# A minibinder against phosphoribosylglycinamide formyltransferase

Target, phosphoribosylglycinamide formyltransferase from Bacteroidota: MKKIAIFASGTGSNAERLIQHFSQSDVARVELLVSNVPDCGAVQKAKQHQVNVLIYDNAAFRDQGEMIAAELKSQQIDLIVLAGFLRMIPQALIRDFGKRMLNVHPALLPKFGGKGMYGMRVHEAVIAAGEKESGISIHRVTEHYDEGDILFQAKCSINDQDTAESLAIKIHDLEHLHFPLVVEKFVAQC

Starting design, a minibinder of 64 residues: GLSEEEKERVRQEAIRWLIEFKGMPEEEARRFVEVFMELYADEYDTPEQLMDKFQIYFAEKYGI

Computed backbone of the complex, before any changes:
């Protein structure tokens, strides 16, 4: 049984979908929800699903990465999954888990990635650029923002009536459908 | 409530986070944080609570 830690700071829709997907899995379980925001939606959803929550404040993520890495190792975590996490990943975690850390980005990388490209700003940029398609990229995490190996991409079309908001819905649907399946395939090989 | 020194500490931490980590242009980051501080700076008792609320506010604004 492989063990997953989810890192999240936001509403937690992807975190909840992952928790639900693995609730009856023979391959892996979500062992921990890790957050810097004690009352965010992801933490509330983890508690509703009886997933253990670890909270580290912003200073701990900035200054105490070795302690966080040691805790995840003591819990025998096999995979870290980033699902709307809003802090920089400590170097100690990149060192110890960089080959075993995944993220989903709401664009077809390498387009629309990097600093400045988060959440709705991605969709606004895609629409403003006149793109005819968008999608998601699921990738390994490195110290270089959104530049790890791409494991999977899925696309959706953009029609003339789409807005950033309608595109966001299409992208969330792709995330909910594909992210749990890609995480399952990857964690089985950890 | 927060002291003015504590409010200033949160303001600068939030601005730095937006600029350095999220890549928001400086003038936009300052305006974003000023709106946030106008809405919430008097509603919390510690800088940590206000910064937690800032993260929730940011996540909601950008659909994260």
């Amino acid at each position: 049984m492989k063990k997953i830690a989810i890192f999240a700071s936001g509403t937690g829709s992807n975190a909840e979908r992952l928790i639900q997907h693995f609730s009856q899995s023979d391959v892996a379980r979500v062992e921990l929800l890790v957050s810097n925001v004690p009352d965010c939606g992801a933490v509330q959803k983890a508690k509703q699903h009886q997933v253990n929550v670890l909270i580290y404040d912003n200073a701990a993520f900035r200054d105490q990465g070795e302690m966080i890495a040691a805790e995840l190792k003591s819990q025998q975590i096999d995979l870290i999954v980033l699902a709307g996490f809003l802090r920089m990943i400590p170097q100690a975690l990149i060192r110890d888990f960089g080959k075993r850390m995944l993220n989903v980005h709401p664009a077809l990388l390498p387009k629309f990635g990097g600093k400045g490209m988060y959440g709705m700003r991605v969709h606004e940029a895609v629409i403003a650029a006149g793109e005819k398609e968008s999608g998601i990229s699921i990738h390994r995490v490195t110290e270089h923002y959104d530049e790890g190996d791409i494991l999977f991409q899925a696309k959706c079309s953009i029609n003339d009536q789409d807005t950033a908001e309608s595109l966001a819905i299409k992208i969330h649907d792709l995330e909910h459908l594909h992210f749990p399946l890609v995480v399952e395939k990857f964690v089985a090989q950890c | 409530g927060l002291s003015e020194e504590e409010k200033e500490r949160v303001r600068q931490e939030a601005i730095r986070w937006l600029i350095e980590f999220k890549g928001m242009p400086e003038e936009e980051a300052r305006r974003f944080v000023e709106v946030f501080m106008e809405l919430y700076a008097d509603e919390y008792d510690t800088p940590e609570q206000l910064m937690d609320k800032f993260q929730i506010y940011f996540a909601e604004k950008y659909g994260i």

The site lay mostly on target loops. It offered hydrophobic surface at Val37, Leu86, Met88 and Tyr118, positive charges at Arg87, Lys115 and Arg121, and accessible backbone at Thr11, Gly116 and Met120. The binder met it mainly with helices 1 and 3 and its C-terminal residue.

All structures and outcomes here were computed, and none was measured in a laboratory. Each candidate was made from the best design so far, called the template, and compared with it.

## 1. Glycine 23 to arginine

Mutating glycine 23 to arginine was expected to reduce affinity greatly. This binder loop residue had only grazed the target's Lys115 and Gly116, and with arginine the binder could not be placed reliably. The loop may have needed glycine's backbone freedom, or the new positive charge may have been unwelcome near Lys115.

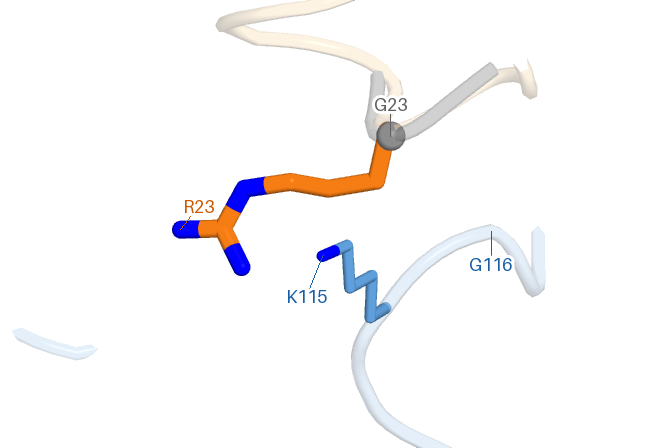
Binder glycine 23 (gray) to arginine (orange), with target Lys115 and Gly116 in blue. The close-ups each come from a single predicted structure, whose polar contacts are dashed; a bond that most other predictions lack is treated as absent in the text.

## 2. Methionine 24 to leucine and tyrosine 62 to arginine

With methionine 24 changed to leucine and tyrosine 62 to arginine, predicted affinity fell steeply. The binder's loop residue Met24 had lightly touched target Tyr118 and Arg121. Its Tyr62, in helix 3, had rested against both and shared a backbone hydrogen bond with target Met120. No dependable complex emerged. Replacing a ring with a positive charge beside Arg121 was a plausible cause, but neither mutation was tested alone.

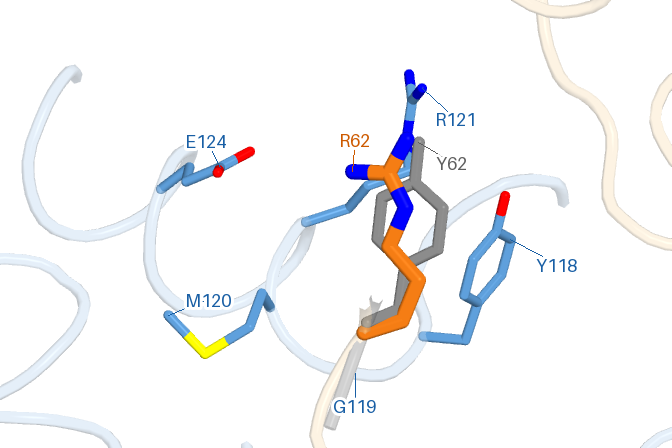
Binder tyrosine 62 to arginine, with target Tyr118, Met120, Arg121 and Glu124.

## 3. Phenylalanine 21 to leucine

Changing phenylalanine 21 to leucine was predicted to be helpful. From binder helix 1, the ring had lain against target Leu86, Arg87 and Met88, whereas leucine kept only Met88. The binder's Trp17 also lost its hydrogen bond to the backbone of target Leu86. These losses did not explain the improvement. Leu21 was carried into the new template.

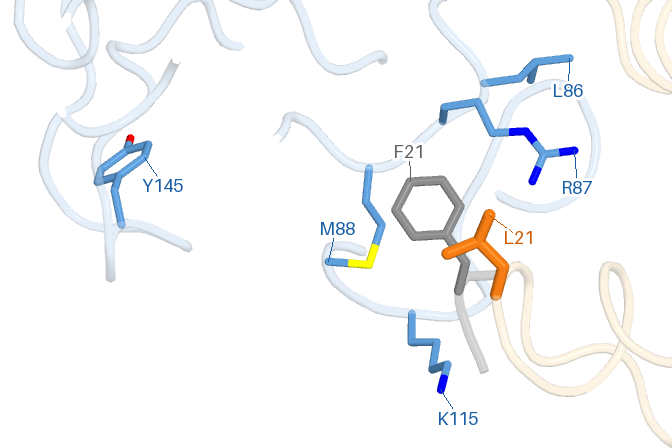
Binder phenylalanine 21 to leucine, with target Leu86, Arg87, Met88 and Tyr145.

## 4. Aspartate 52 to leucine

The mutation of aspartate 52 to leucine was strongly disfavored by the calculation. In the template, this helix 3 residue only skimmed target Asn36, Val37 and Pro38, and the candidate had no trustworthy binding position. A polar group may have suited this edge of the interface better, although such light contact hardly accounted for so large a loss.

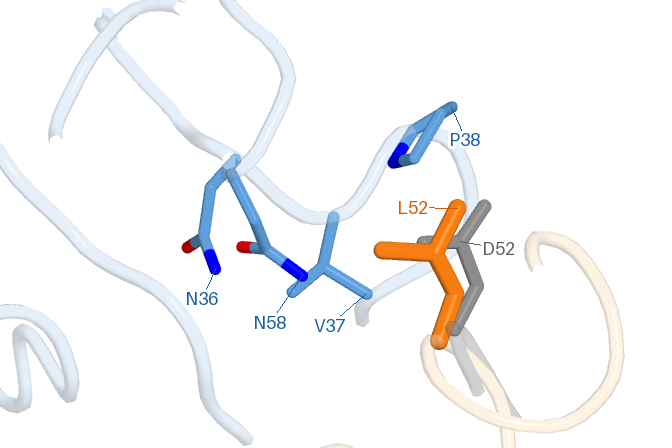
Binder aspartate 52 to leucine, with target Asn36, Val37, Pro38 and Asn58.

## 5. Glutamate 28 to lysine

Switching glutamate 28 to lysine decreased predicted affinity sharply. Glu28, in binder helix 2, had formed a salt bridge with target Arg121, and lysine put a positive charge beside that same arginine. Turning attraction into repulsion was the likely cause, and new packing between binder Lys22 and target Leu86 did not make up for it.

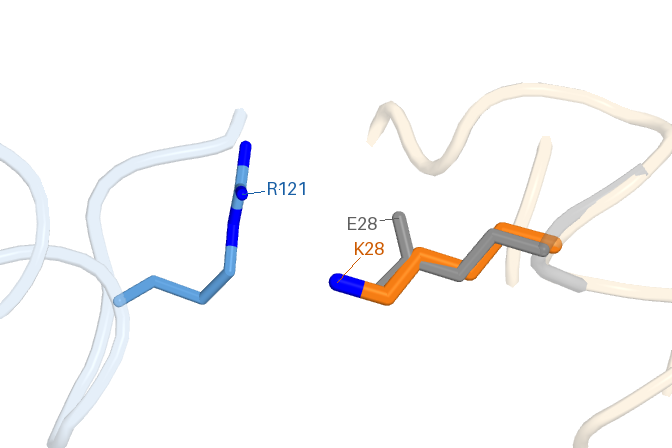
Binder glutamate 28 to lysine, with target Arg121.

## 6. Glutamate 48 to aspartate and glutamine 55 to methionine

Together, glutamate 48 to aspartate and glutamine 55 to methionine were predicted to be harmful. Both sat in binder helix 3, where position 48 had no lasting target contact before or after. Methionine preserved the packing of Gln55 against target Val37 but gave up its hydrogen bonds to target Asn36 and Arg87. That loss of polar pairing was the likelier explanation, though position 48 could not be ruled out.

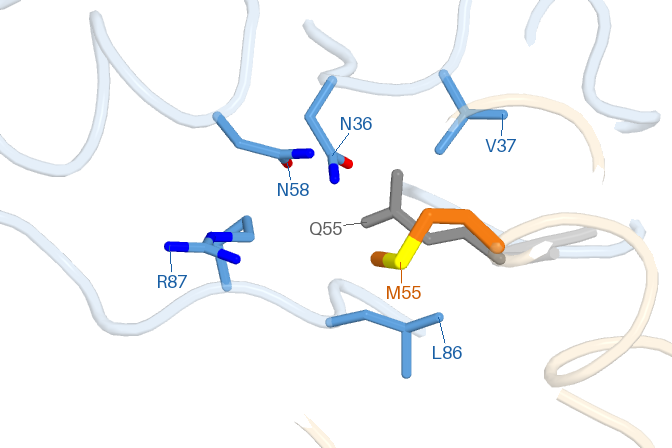
Binder glutamine 55 to methionine, with target Asn36, Val37 and Arg87.

## 7. Phenylalanine 58 to leucine

When phenylalanine 58 was mutated to leucine, predicted affinity fell by a wide margin. The ring had reached from binder helix 3 to target Leu86 and Tyr118, and without it the modelled complex became uncertain. Leucine is also hydrophobic, but its smaller, branched side chain probably could not cover the same surface.

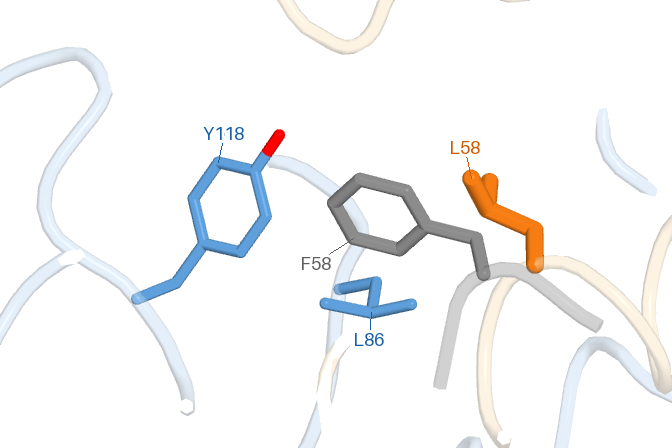
Binder phenylalanine 58 to leucine, with target Leu86 and Tyr118.

## 8. Phenylalanine 58 to methionine

Changing phenylalanine 58 to methionine was expected to reduce affinity severely. The packing against target Leu86 and Tyr118 again gave way to an unreliable arrangement. Since a flexible chain also failed to substitute, the position appeared to need the size and flat face of an aromatic ring.

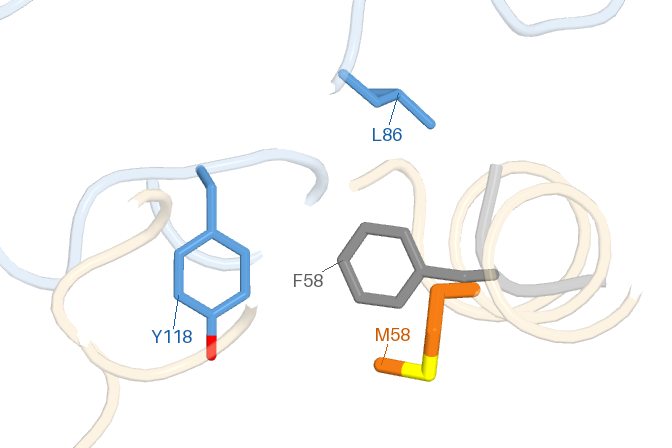
Binder phenylalanine 58 to methionine, with target Leu86 and Tyr118.

## 9. Isoleucine 19 to proline

Isoleucine 19 to proline was predicted to be very harmful. Either residue only brushed target Lys115, so the contacts gave no explanation. Proline lacks the backbone amide hydrogen that a helix uses for hydrogen bonding, and it may have distorted binder helix 1 just ahead of the interface residues at positions 20 to 22.

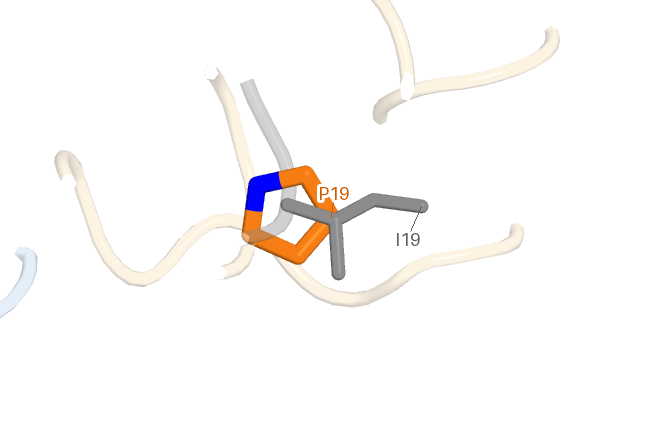
Binder isoleucine 19 to proline, with no target residue near enough to be drawn.

## 10. Phenylalanine 58 to methionine and glutamate 60 to aspartate

Pairing phenylalanine 58 to methionine with glutamate 60 to aspartate was heavily disfavored by the calculation. In binder helix 3, Phe58 had pressed on target Leu86 and Tyr118, while Glu60 had scarcely reached target Thr11. The candidate could not be positioned with confidence. Methionine alone had produced a large predicted loss in candidate 8, so aspartate offered no rescue and its own effect remained unknown.

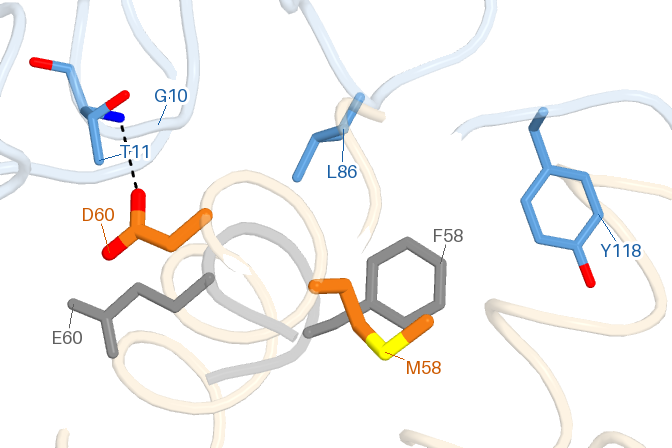
Binder phenylalanine 58 to methionine and glutamate 60 to aspartate, with target Gly10, Thr11, Leu86 and Tyr118.

## 11. Lysine 22 to arginine and isoleucine 64 to phenylalanine

After lysine 22 was changed to arginine and isoleucine 64 to phenylalanine, predicted affinity decreased greatly. In binder helix 1, position 22 stayed against target Tyr118 but traded a backbone hydrogen bond with target Gly116 for a bond to the backbone of target Leu86. At the binder's C terminus, phenylalanine retained isoleucine's backbone hydrogen bonds to target Thr11 and its packing against target Gly84, Leu86 and Tyr118. Such similar contacts did not explain the drop or single out either mutation.

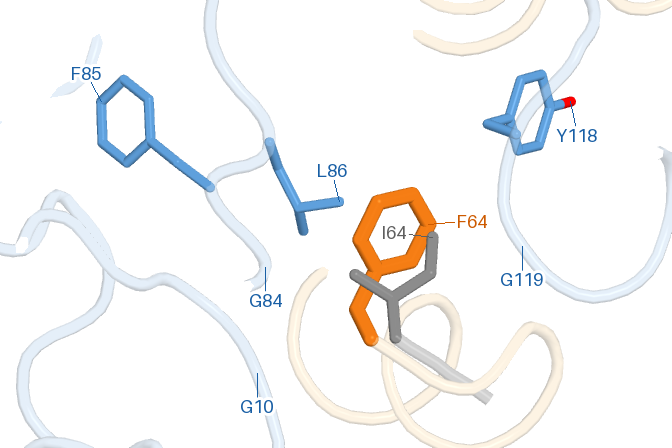
Binder isoleucine 64 to phenylalanine, with target Gly84, Phe85, Leu86 and Tyr118.

## 12. Isoleucine 64 to phenylalanine

On its own, isoleucine 64 to phenylalanine was predicted to be highly harmful. Isoleucine had nestled among target Gly84, Leu86 and Tyr118 with its backbone held by target Thr11, and this time no convincing complex was obtained. The ring may have been too bulky for that space. This mutation could have sufficed for the loss in candidate 11, leaving the effect of binder Arg22 unresolved.

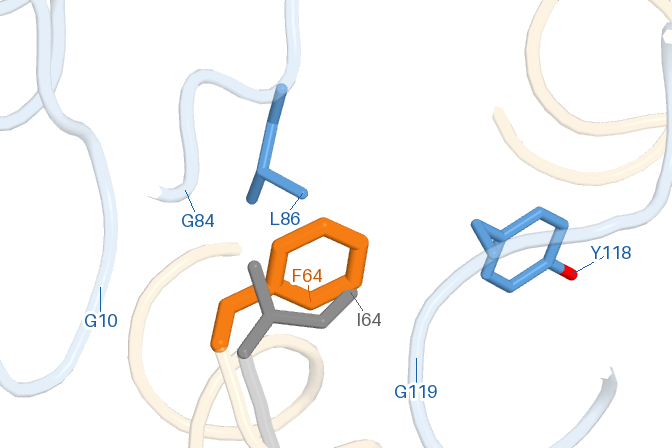
Binder isoleucine 64 to phenylalanine, with target Gly10, Gly84, Leu86, Tyr118 and Gly119.

## 13. Glutamine 55 to glutamate

Mutating glutamine 55 to glutamate was expected to enhance affinity. This helix 3 residue kept its hydrogen bond to target Asn36 and its packing against target Val37. It added a hydrogen bond to target Asn58, and its hydrogen bond with target Arg87 became a salt bridge. Elsewhere, binder Lys22 gained contact with target Leu86, and binder Ile64 with target Gly119.

Glutamate has nearly the shape of glutamine, so it probably supplied a complementary charge without disturbing the fit. That reading agreed with the predicted loss in candidate 6, which had nonpolar methionine here. Glu55 joined Leu21 in the template.

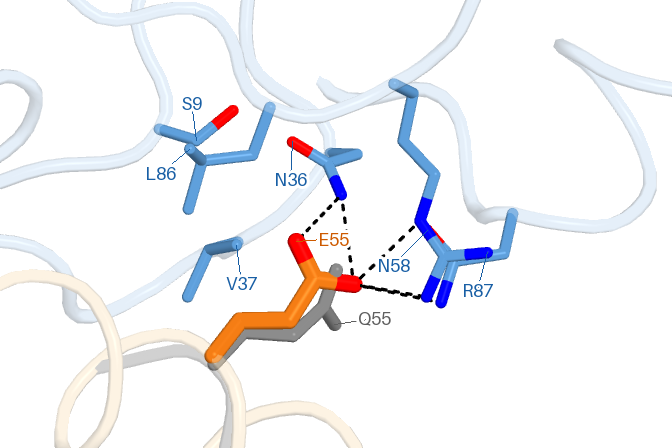
Binder glutamine 55 to glutamate, with target Asn36, Val37, Asn58 and Arg87.

## 14. Glutamate 13 to tyrosine and leucine 21 to isoleucine

The combination of glutamate 13 to tyrosine and leucine 21 to isoleucine was disfavored by the calculation. In binder helix 1, position 13 went from a faint contact with target Asn58 to a hydrogen bond with target Arg87. In this template, binder Leu21 had leaned on target Arg87, Met88 and Tyr145, with a hydrogen bond from its backbone to Tyr145. Isoleucine retained only Met88. Its branching near the backbone may have fitted poorly, but the two mutations were not separated.

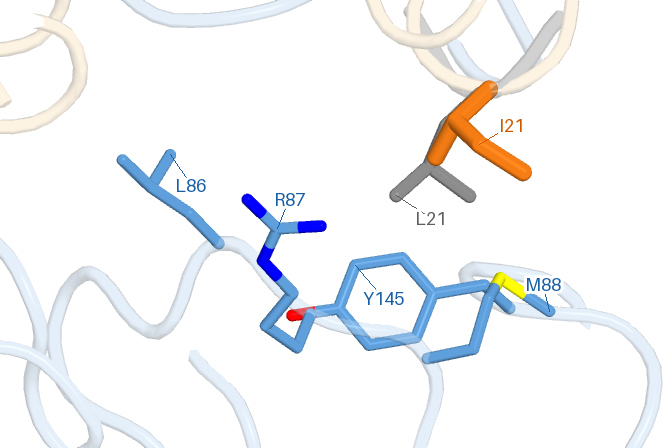
Binder leucine 21 to isoleucine, with target Leu86, Arg87, Met88 and Tyr145.

## 15. Glutamate 20 to glutamine and lysine 22 to valine

With glutamate 20 mutated to glutamine and lysine 22 to valine, predicted affinity fell. In binder helix 1, position 20 kept the hydrogen bond from its backbone to target Lys115. Valine maintained the contacts with target Gly116 and Tyr118 but lost lysine's packing against target Leu86 and the hydrogen bond to that residue's backbone. Its shorter reach was a plausible cause, although the charge removed at position 20 may also have mattered.

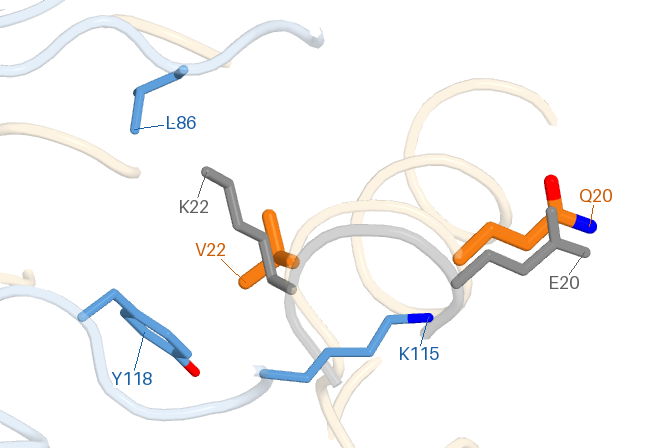
Binder glutamate 20 to glutamine and lysine 22 to valine, with target Leu86, Lys115 and Tyr118.

## 16. Leucine 21 to glutamate and tyrosine 62 to phenylalanine

When leucine 21 was changed to glutamate and tyrosine 62 to phenylalanine, predicted affinity rose. Glu21, in binder helix 1, stayed against target Met88 but lost leucine's contacts with target Arg87 and Tyr145. Phe62, in binder helix 3, preserved the packing against target Tyr118 and Arg121 and the backbone hydrogen bond with target Met120, suggesting that the hydroxyl was dispensable.

Extra negative charge may have suited this basic site, but the contacts did not explain the gain, and neither mutation could be credited alone. Both entered the template.

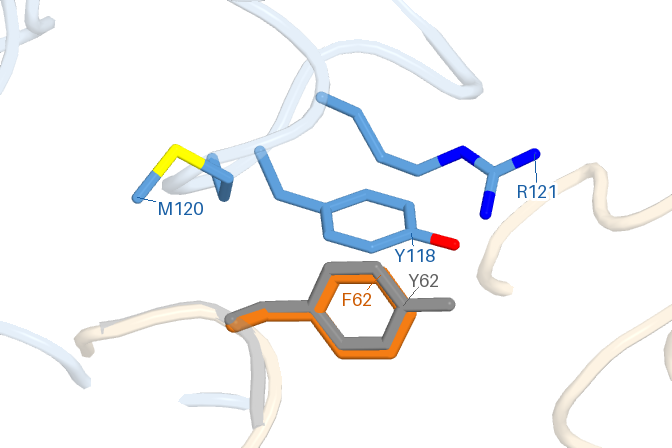
Binder tyrosine 62 to phenylalanine, with target Tyr118, Met120 and Arg121.

## 17. Glutamate 38 to lysine

Glutamate 38 to lysine was predicted to be harmless, leaving expected affinity about the same. Neither side chain at this position in binder helix 2 made persistent contact with the target. Unlike the same charge reversal at position 28, it broke no salt bridge across the interface, which probably explained the tolerance. The template kept Glu38.

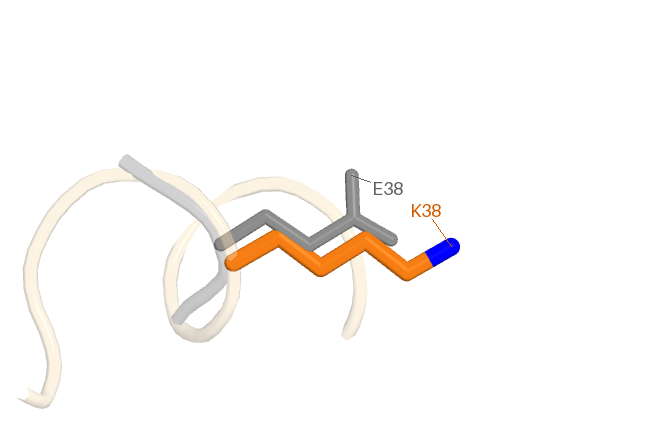
Binder glutamate 38 to lysine, with no target residue close enough to be shown.

## The final design

Candidate 16 was the best overall: GLSEEEKERVRQEAIRWLIEEKGMPEEEARRFVEVFMELYADEYDTPEQLMDKFEIYFAEKFGI

It differed from the start by phenylalanine 21 to glutamate, glutamine 55 to glutamate and tyrosine 62 to phenylalanine. Its predicted affinity was far higher than that of the starting design, and its interface was modelled with confidence.

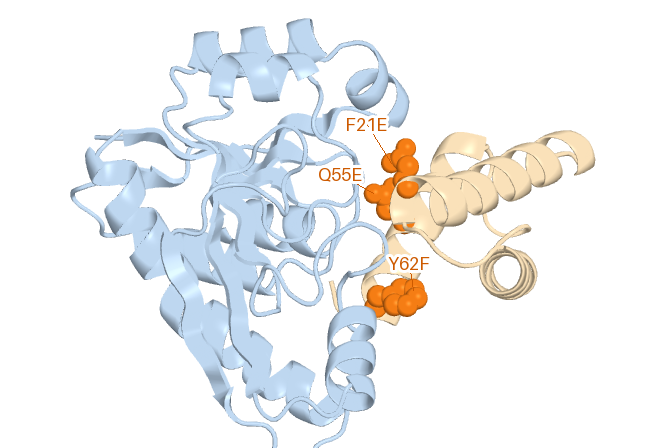
The whole final complex, with the target in pale blue, the binder in pale orange and the side chains that differ from the start as orange spheres.

## What the target wanted from a binder

The predictions favored a closely fitted hydrophobic group around target Leu86 and Tyr118, made of phenylalanine at binder position 58, an aromatic ring at 62 and isoleucine at 64. Backbone hydrogen bonds to target Thr11, Gly116 and Met120 framed this group, and the long binder Lys22 reached the backbone of target Leu86. Binder Trp17 and Ile56 added packing but were never varied.

Around that center, the predictions favored glutamates at binder positions 28 and 55, paired with target Arg121 and Arg87 respectively. Binder position 21, against target Met88, did better with leucine than phenylalanine and accepted glutamate alongside Phe62.

The calculation argued against a positive charge facing target Arg121 and, on the binder, against leucine or methionine at 58, phenylalanine at 64, proline at 19, arginine in place of Gly23 and leucine in place of Asp52. On the weaker evidence of paired mutations, it also disfavored a nonpolar side chain at binder position 55 and a short one at 22.